Engineer: The target is a bacterial protein containing a response regulatory domain: MRILVVDDSEPVREMLRMVLRSLGHEVVAAAGTGEEALAAYAQAHPDLVTLDISLPDISGVEVLRRLRALDPKARVIVITGNNSAVLAEQVRSLGALHLIEKPCGPAELMKALALVEGEPPA

The starting design is a 69-residue minibinder: SLSERIEKAKKDLEKGLKKLEKAKDPKKREELKRDAFKLILFLFRNGQNEEDEEFAAEHYAIYQKLKAQ

In silico complex, binder last:
Amino acid sequence: MRILVVDDSEPVREMLRMVLRSLGHEVVAAAGTGEEALAAYAQAHPDLVTLDISLPDISGVEVLRRLRALDPKARVIVITGNNSAVLAEQVRSLGALHLIEKPCGPAELMKALALVEGEPPA
Amino acid sequence: SLSERIEKAKKDLEKGLKKLEKAKDPKKREELKRDAFKLILFLFRNGQNEEDEEFAAEHYAIYQKLKAQ
Repeated sequence: MRILVVDDSEPVREMLRMVLRSLGHEVVAAAGTGEEALAAYAQAHPDLVTLDISLPDISGVEVLRRLRALDPKARVIVITGNNSAVLAEQVRSLGALHLIEKPCGPAELMKALALVEGEPPA
Repeated sequence: SLSERIEKAKKDLEKGLKKLEKAKDPKKREELKRDAFKLILFLFRNGQNEEDEEFAAEHYAIYQKLKAQ
């Protein structure tokens, strides 16, 4: 899969790159802000986005909403350091395929990727 | 029981991936890939502890490498 990685932390972006590449996926772009993520999505046309909620410019929830409005088939896994039932329901209602709680290791990321691969589009 | 189904799925997944590693026929490879992925999904969805999740993740990584061959 061609994957856009969105996270404002360079160490997190590097870990995601390493794990995704080890699974045979291509990281076609990485973004540290919500505005960069929206621009990169439009240019790269990724198969999947890994999206951090805590971004420096706009909320990842807002990014998710704009991506889904731009492309109703956009496939997004949300990664968050603050996983509440309210946030989880909010991102699910916007069409996120899965939510991962930070800190996450390679095993949890692999689980999310497998579940997304096995699930039909929303 | 669920525990027995998990242990059987782990054994079947190990056997299936060994067969996939050796298989050359494209139709057989597709069947083995499909069967292995179903077992991986079962383990991720039904795992009862950290060991079950780690087993599934390890074999998902092996599956992805073999799928790419």

How does it sit?

Analyst: Every structure and outcome here is computed, and none of these binders has been made or measured. The binder uses helices 2 and 3. From helix 2, F37, L41 and F44 cover the target helix between K111 and G118. From helix 3, Y60 lies against target L23, M110, L113 and A114, while A57 and A61 meet target M110. Target E117 takes hydrogen bonds from binder Y60 and Q64 and a salt bridge from K67. Binder E53 pairs with target K111.

Engineer: What happens with Y60E and K67M in the binder?

Analyst: The mutant ranks lower than the start. It has no reliable pose, so any explanation is inferred from the old contacts. Glutamate cannot replace a ring on a hydrophobic patch, and it brings negative charge near target E117 just as methionine removes the salt bridge there.

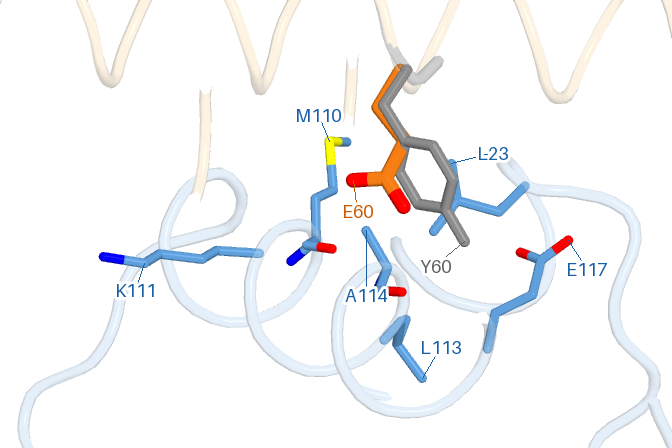
Y60E overlaid on the earlier pose near target L23, M110 and E117, with the old side chain gray, the new one orange and target residues blue. The close-ups each come from a single predicted structure, whose polar contacts are dashed; some don't hold up in repeat predictions, and the text doesn't count them.

Engineer: And F44Y with A61G?

Analyst: These are predicted to destabilize the complex, and the binder's placement becomes uncertain. F44 rests on target K111 and A114, where an added hydroxyl may be hard to accommodate. Glycine removes the methyl touching target M110 and tends to weaken helices.

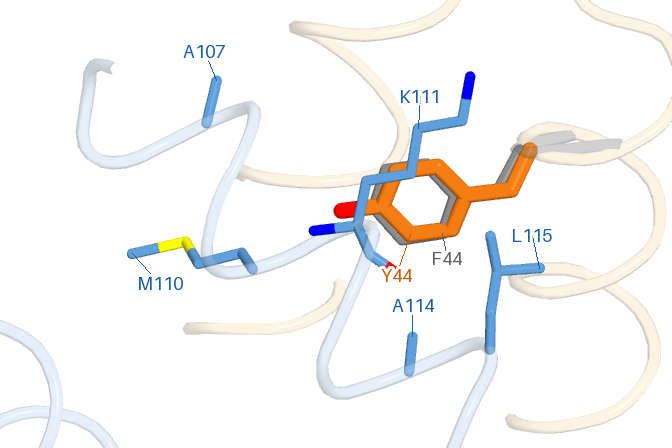
F44Y laid onto the earlier pose beside target K111 and A114.

Engineer: What about F37M with K65Y?

Analyst: It ranks lower, without a dependable pose. F37 lies over target E117 and G118, and a flat ring may cover the surface at a glycine better than flexible methionine does. Binder K65 has no steady contact to explain its part.

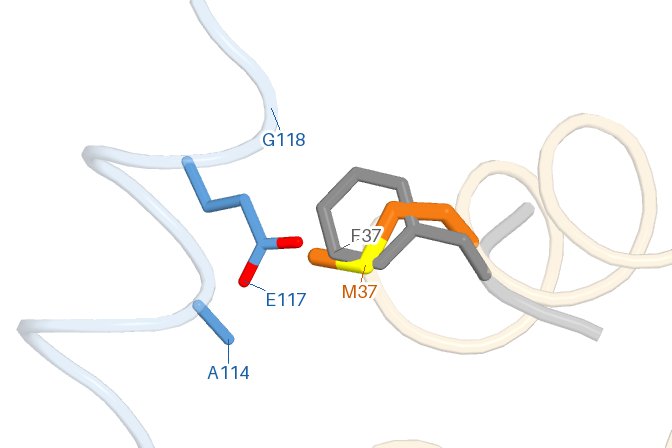
F37M beside target A114, E117 and G118.

Engineer: Suppose F37Y is paired with Y63L.

Analyst: That also ranks below the start. Tyrosine keeps the ring at 37 but may put a hydroxyl somewhere awkward. Binder Y63 only grazes target E117, so leucine might act through the binder's own packing. The new contacts are too uncertain to tell.

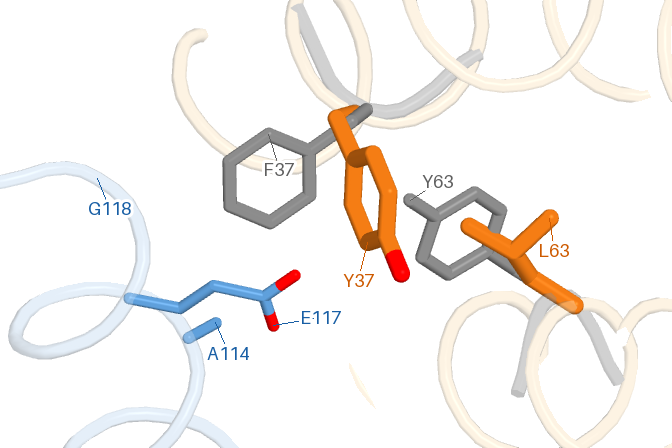
F37Y and Y63L overlaid on the earlier pose near target E117 and G118.

Engineer: How do E53R and Y63F fare?

Analyst: The prediction is a less stable complex, with no settled placement. Arginine would turn the salt bridge to target K111 into a meeting of positive charges, a plausible cost. Y63F removes only a peripheral hydroxyl, though its effect is not separated.

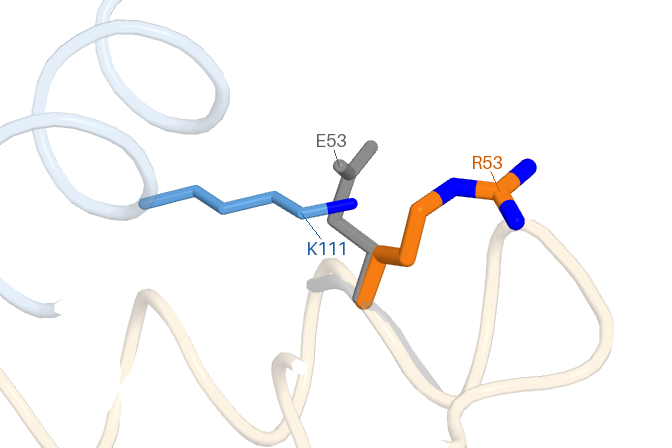
E53R laid onto the earlier pose beside target K111.

Engineer: What do R45G and Q64Y do?

Analyst: They lower the ranking and leave the pose unresolved. Q64 touches target L23 and hydrogen-bonds to E117, a geometry that a rigid tyrosine may not reproduce. Binder R45 merely brushes the target, but glycine there could loosen helix 2.

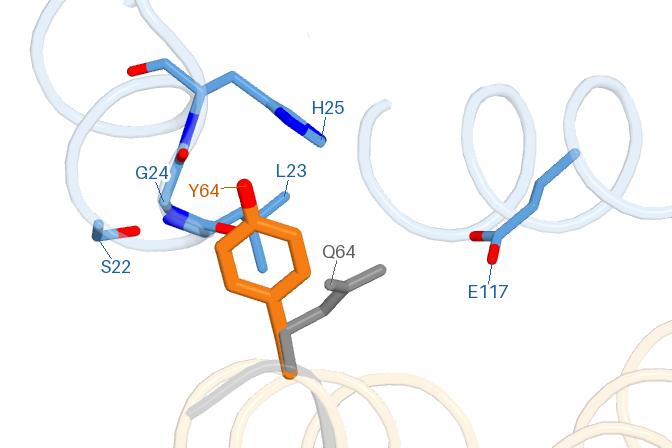
Q64Y overlaid on the earlier pose near target L23, H25 and E117.

Engineer: And A57I together with A61L?

Analyst: This mutant ranks lower and cannot be placed with confidence. Both alanines touch target M110, and A57 also meets target A107. Enlarging two neighbors on one helix face may push the surfaces apart, although either substitution could be responsible.

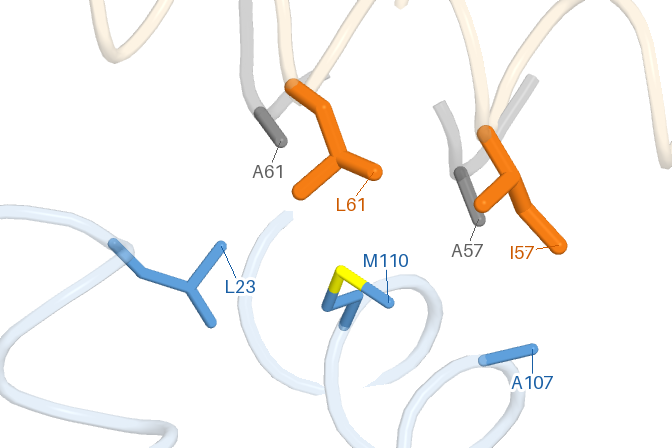
A57I and A61L with target L23, A107 and M110.

Engineer: What comes of F37L and F44L?

Analyst: The pair is predicted to destabilize the complex. The original rings cover target K111, A114, E117 and G118 between them. No trustworthy pose emerges, but leucine is also hydrophobic, which suggests that size or flatness matters at one or both sites.

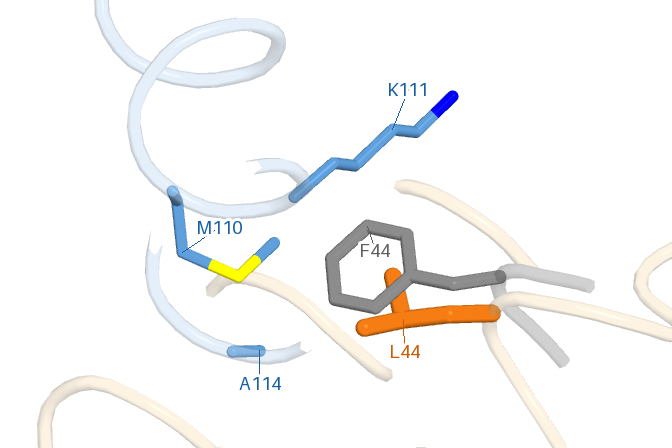
F44L beside target M110, K111 and A114.

Engineer: And F44L with Y63L?

Analyst: It ranks lower, so the start remains the running best. The pose is again uncertain, this time with binder F37 intact. That fits a need for the ring against target K111 and A114, but Y63L may share the blame.

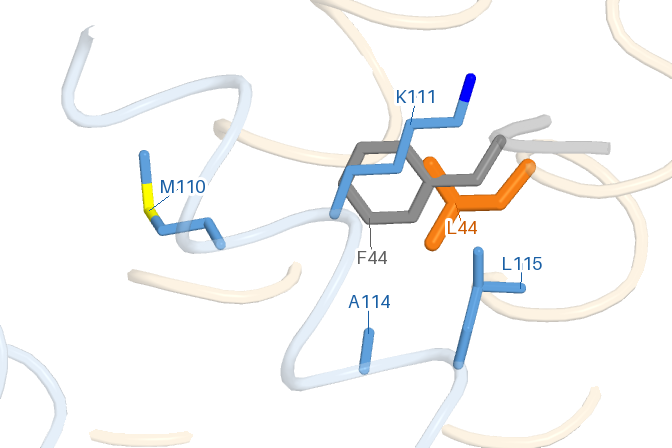
F44L near target M110, K111, A114 and L115.

Engineer: What about H59R with Q64R?

Analyst: This mutant ranks far higher and becomes the running best, carrying both substitutions forward. Like glutamine, R64 rests against target L23, but it also hydrogen-bonds to that residue's backbone and forms a salt bridge with target E117 where glutamine has a neutral hydrogen bond. Arginine's long chain and charged, donor-rich tip seem well suited to spanning a backbone carbonyl and a carboxylate. Position 59 has no steady target contact before or after, so R64 is the likelier cause, though the two are not separated.

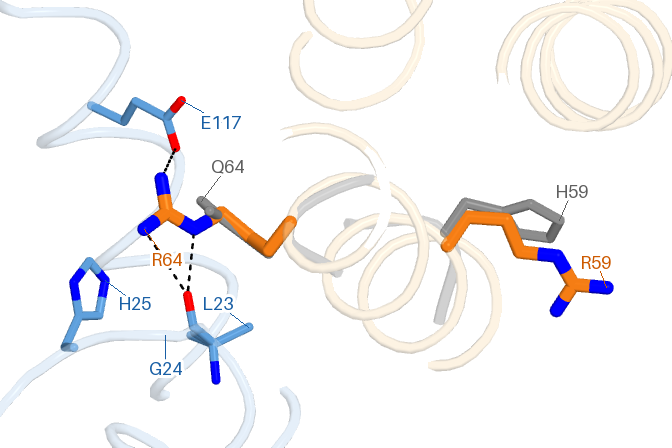
Q64R and H59R with target L23, G24, H25 and E117.

Engineer: From there, how do R45Y and K65R fare?

Analyst: They rank far below the running best, with no reliable pose. In that design, binder R45 lies against target L115, and a stiff ring may fit there less easily than a flexible chain. Binder K65 only skims target S22, so the contacts hardly explain the size of the drop.

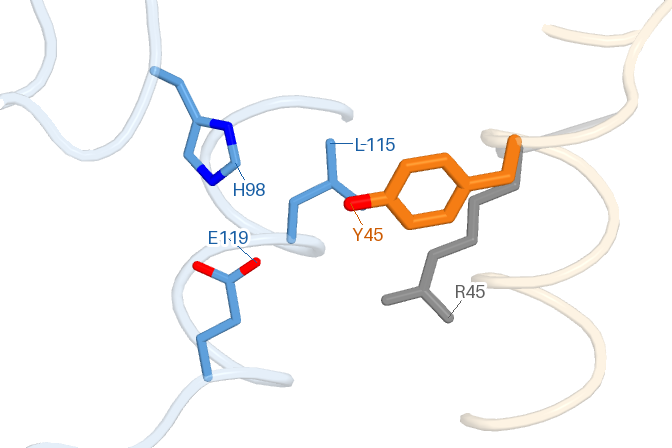
R45Y laid onto the earlier pose near target H98, L115 and E119.

Engineer: And R45K with A61I?

Analyst: These are predicted to stabilize the complex, and both join the running best. The partners stay the same: K45 lies on target L115 and I61 on target M110. Isoleucine may fill the space beside the methionine more fully than alanine, while lysine preserves a flexible, positive side chain. Neither can be credited alone, but position 61 evidently has room for more than a methyl.

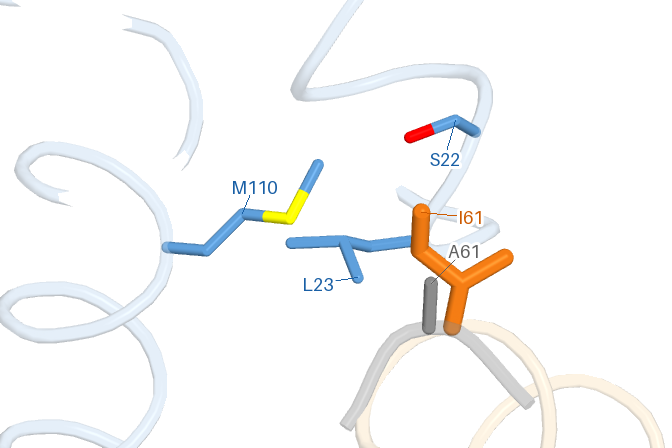
A61I beside target S22, L23 and M110.

Engineer: What happens with Y60A and R64S?

Analyst: The ranking falls sharply, and the binder has no clear placement. Alanine removes the ring covering target L23, M110, L113 and A114. Serine is probably too short to replace R64, which in the running best links target L23, H25 and E117. Both nonpolar packing and polar bonding are likely to suffer.

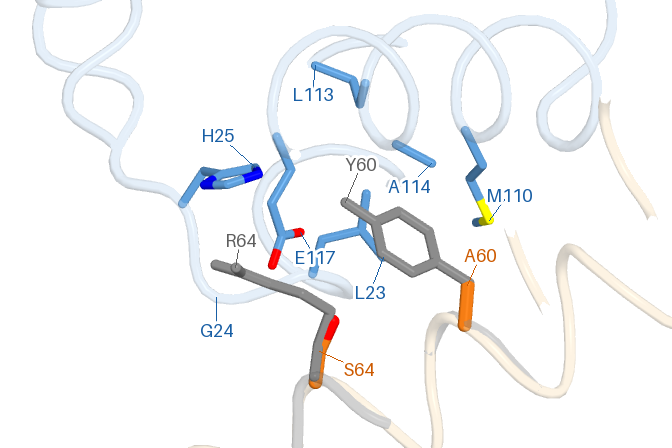
Y60A and R64S overlaid on the earlier pose near target L23, H25, M110 and E117.

Engineer: How about F44Y with R64Q?

Analyst: It ranks far lower, with an uncertain pose. F44 now meets target M110, K111 and A114, with a backbone hydrogen bond to K111, and a hydroxyl may disturb that fit. Returning to glutamine gives up the charge pairing with target E117, consistent with R64 mattering but not proof of it.

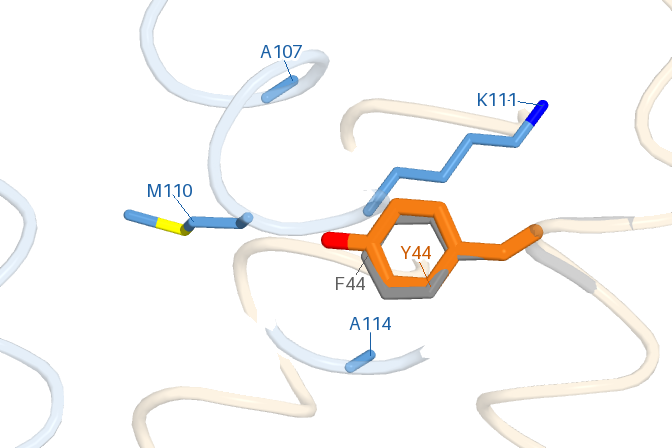
F44Y laid onto the earlier pose beside target A107, M110, K111 and A114.

Engineer: And F44L with R64E?

Analyst: A large destabilization is predicted. The new contacts are unresolved, but glutamate would face target E117 with a like charge where arginine makes a salt bridge. Leucine also offers less surface to target M110, K111 and A114.

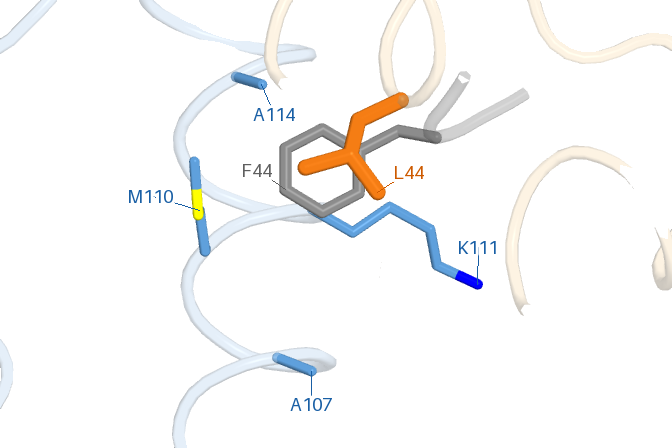
F44L with target A107, M110, K111 and A114.

Engineer: What do E53R and R64L give?

Analyst: A much lower ranking, and no dependable pose. Leucine might still touch target L23, but its side chain can make none of arginine's polar bonds. Binder E53 now rests on target A107 instead of pairing with K111, although arginine could still be repelled by that nearby lysine.

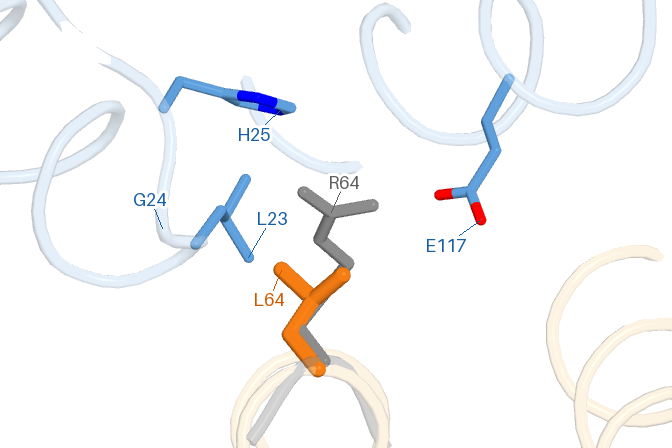
R64L overlaid on the earlier pose near target L23, H25 and E117.

Engineer: Suppose the substitutions are I61L and K67V.

Analyst: The mutant ranks lower. L61 touches target S22 where isoleucine touches M110, and V67 loses the salt bridge to target E117 without gaining a steady contact. Side-chain branching may steer position 61 toward a different neighbor, but the lost charge pair could equally explain the result.

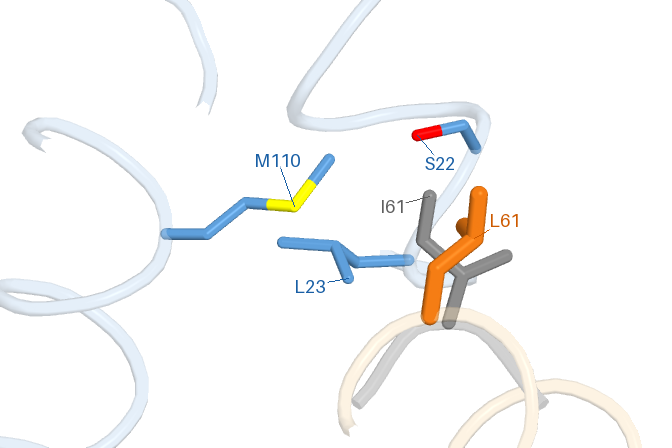
I61L beside target S22, L23 and M110.

Engineer: What about F44E with Y63K?

Analyst: Together they are predicted to destabilize the complex greatly, leaving its arrangement in doubt. Glutamate puts a charge where phenylalanine covers target M110 and A114, and any attraction to target K111 apparently fails to compensate. The faint contact of binder Y63 with target E117 says little about Y63K.

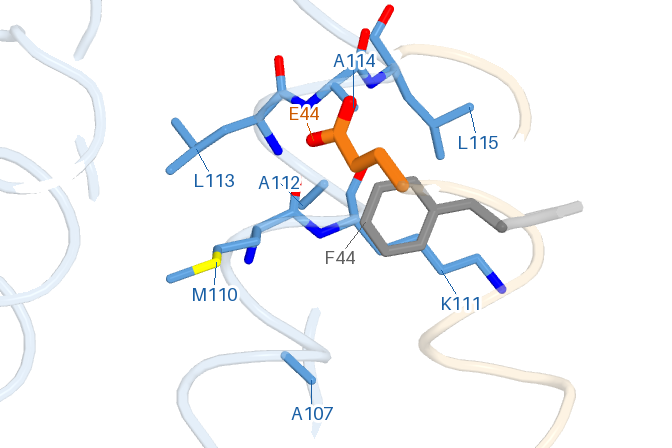
F44E laid onto the earlier pose near target M110, K111 and A114.

Engineer: And F37N with K67H?

Analyst: This mutant ranks far lower. N37 hydrogen-bonds to the backbone of target A114 but gives up the ring's packing on A114, E117 and G118, and H67 loses the salt bridge to target E117. Elsewhere, binder F44 loses its packing on target A114 and its backbone hydrogen bond to K111, and binder K45 leaves target L115. Binder Y60 and R64 gain packing on target E117 and H25, respectively. The pattern suggests that helix 2 loosens more than those gains can offset.

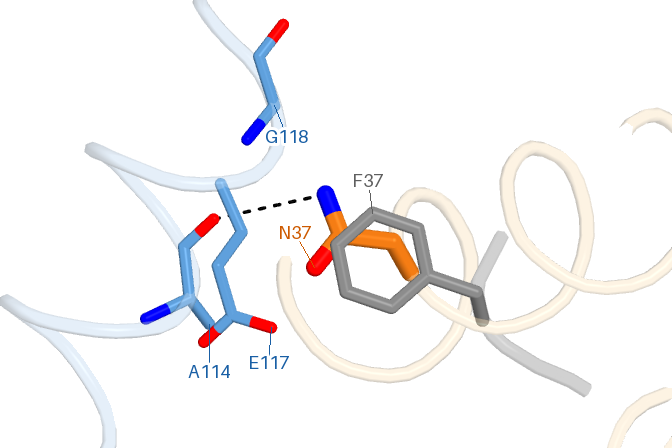
F37N beside target A114, E117 and G118.

Engineer: Which design is best overall?

Analyst: The one carrying R45K, H59R, A61I and Q64R. It ranks far above the start and has a confidently predicted interface: SLSERIEKAKKDLEKGLKKLEKAKDPKKREELKRDAFKLILFLFKNGQNEEDEEFAAERYIIYRKLKAQ

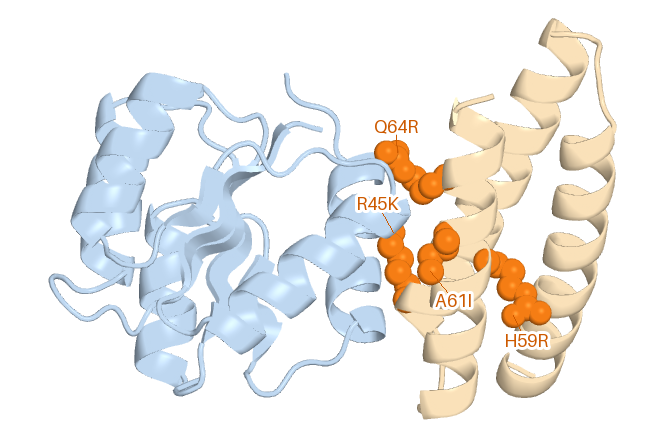
The whole final complex, with the target pale blue, the binder pale orange and side chains that differ from the start as orange spheres.

Engineer: So what does this target want from a binder?

Analyst: The predictions favor nonpolar cover for the target helix from A107 to G118, with positive charges and hydrogen-bond donors around target E117. On binder helix 2, that means phenylalanines at 37 and 44, with L41 between them and a flexible lysine or arginine at 45 against target L115. On helix 3, they favor tyrosine at 60, which supplies both packing and a hydrogen bond, flanked by alanine at 57 and isoleucine at 61 against target M110. Arginine at 64 links target L23, H25 and E117, and lysine at 67 pairs with the same glutamate.

They disfavor mutants that shrink the binder's rings at 37, 44 or 60 or make them more polar, put glutamate at 44, 60 or 64, remove the positive charge at 64 or 67, reverse the charge at 53, or introduce glycine into the contacting helices. Because the substitutions all come in pairs, each preference at a single position remains an inference.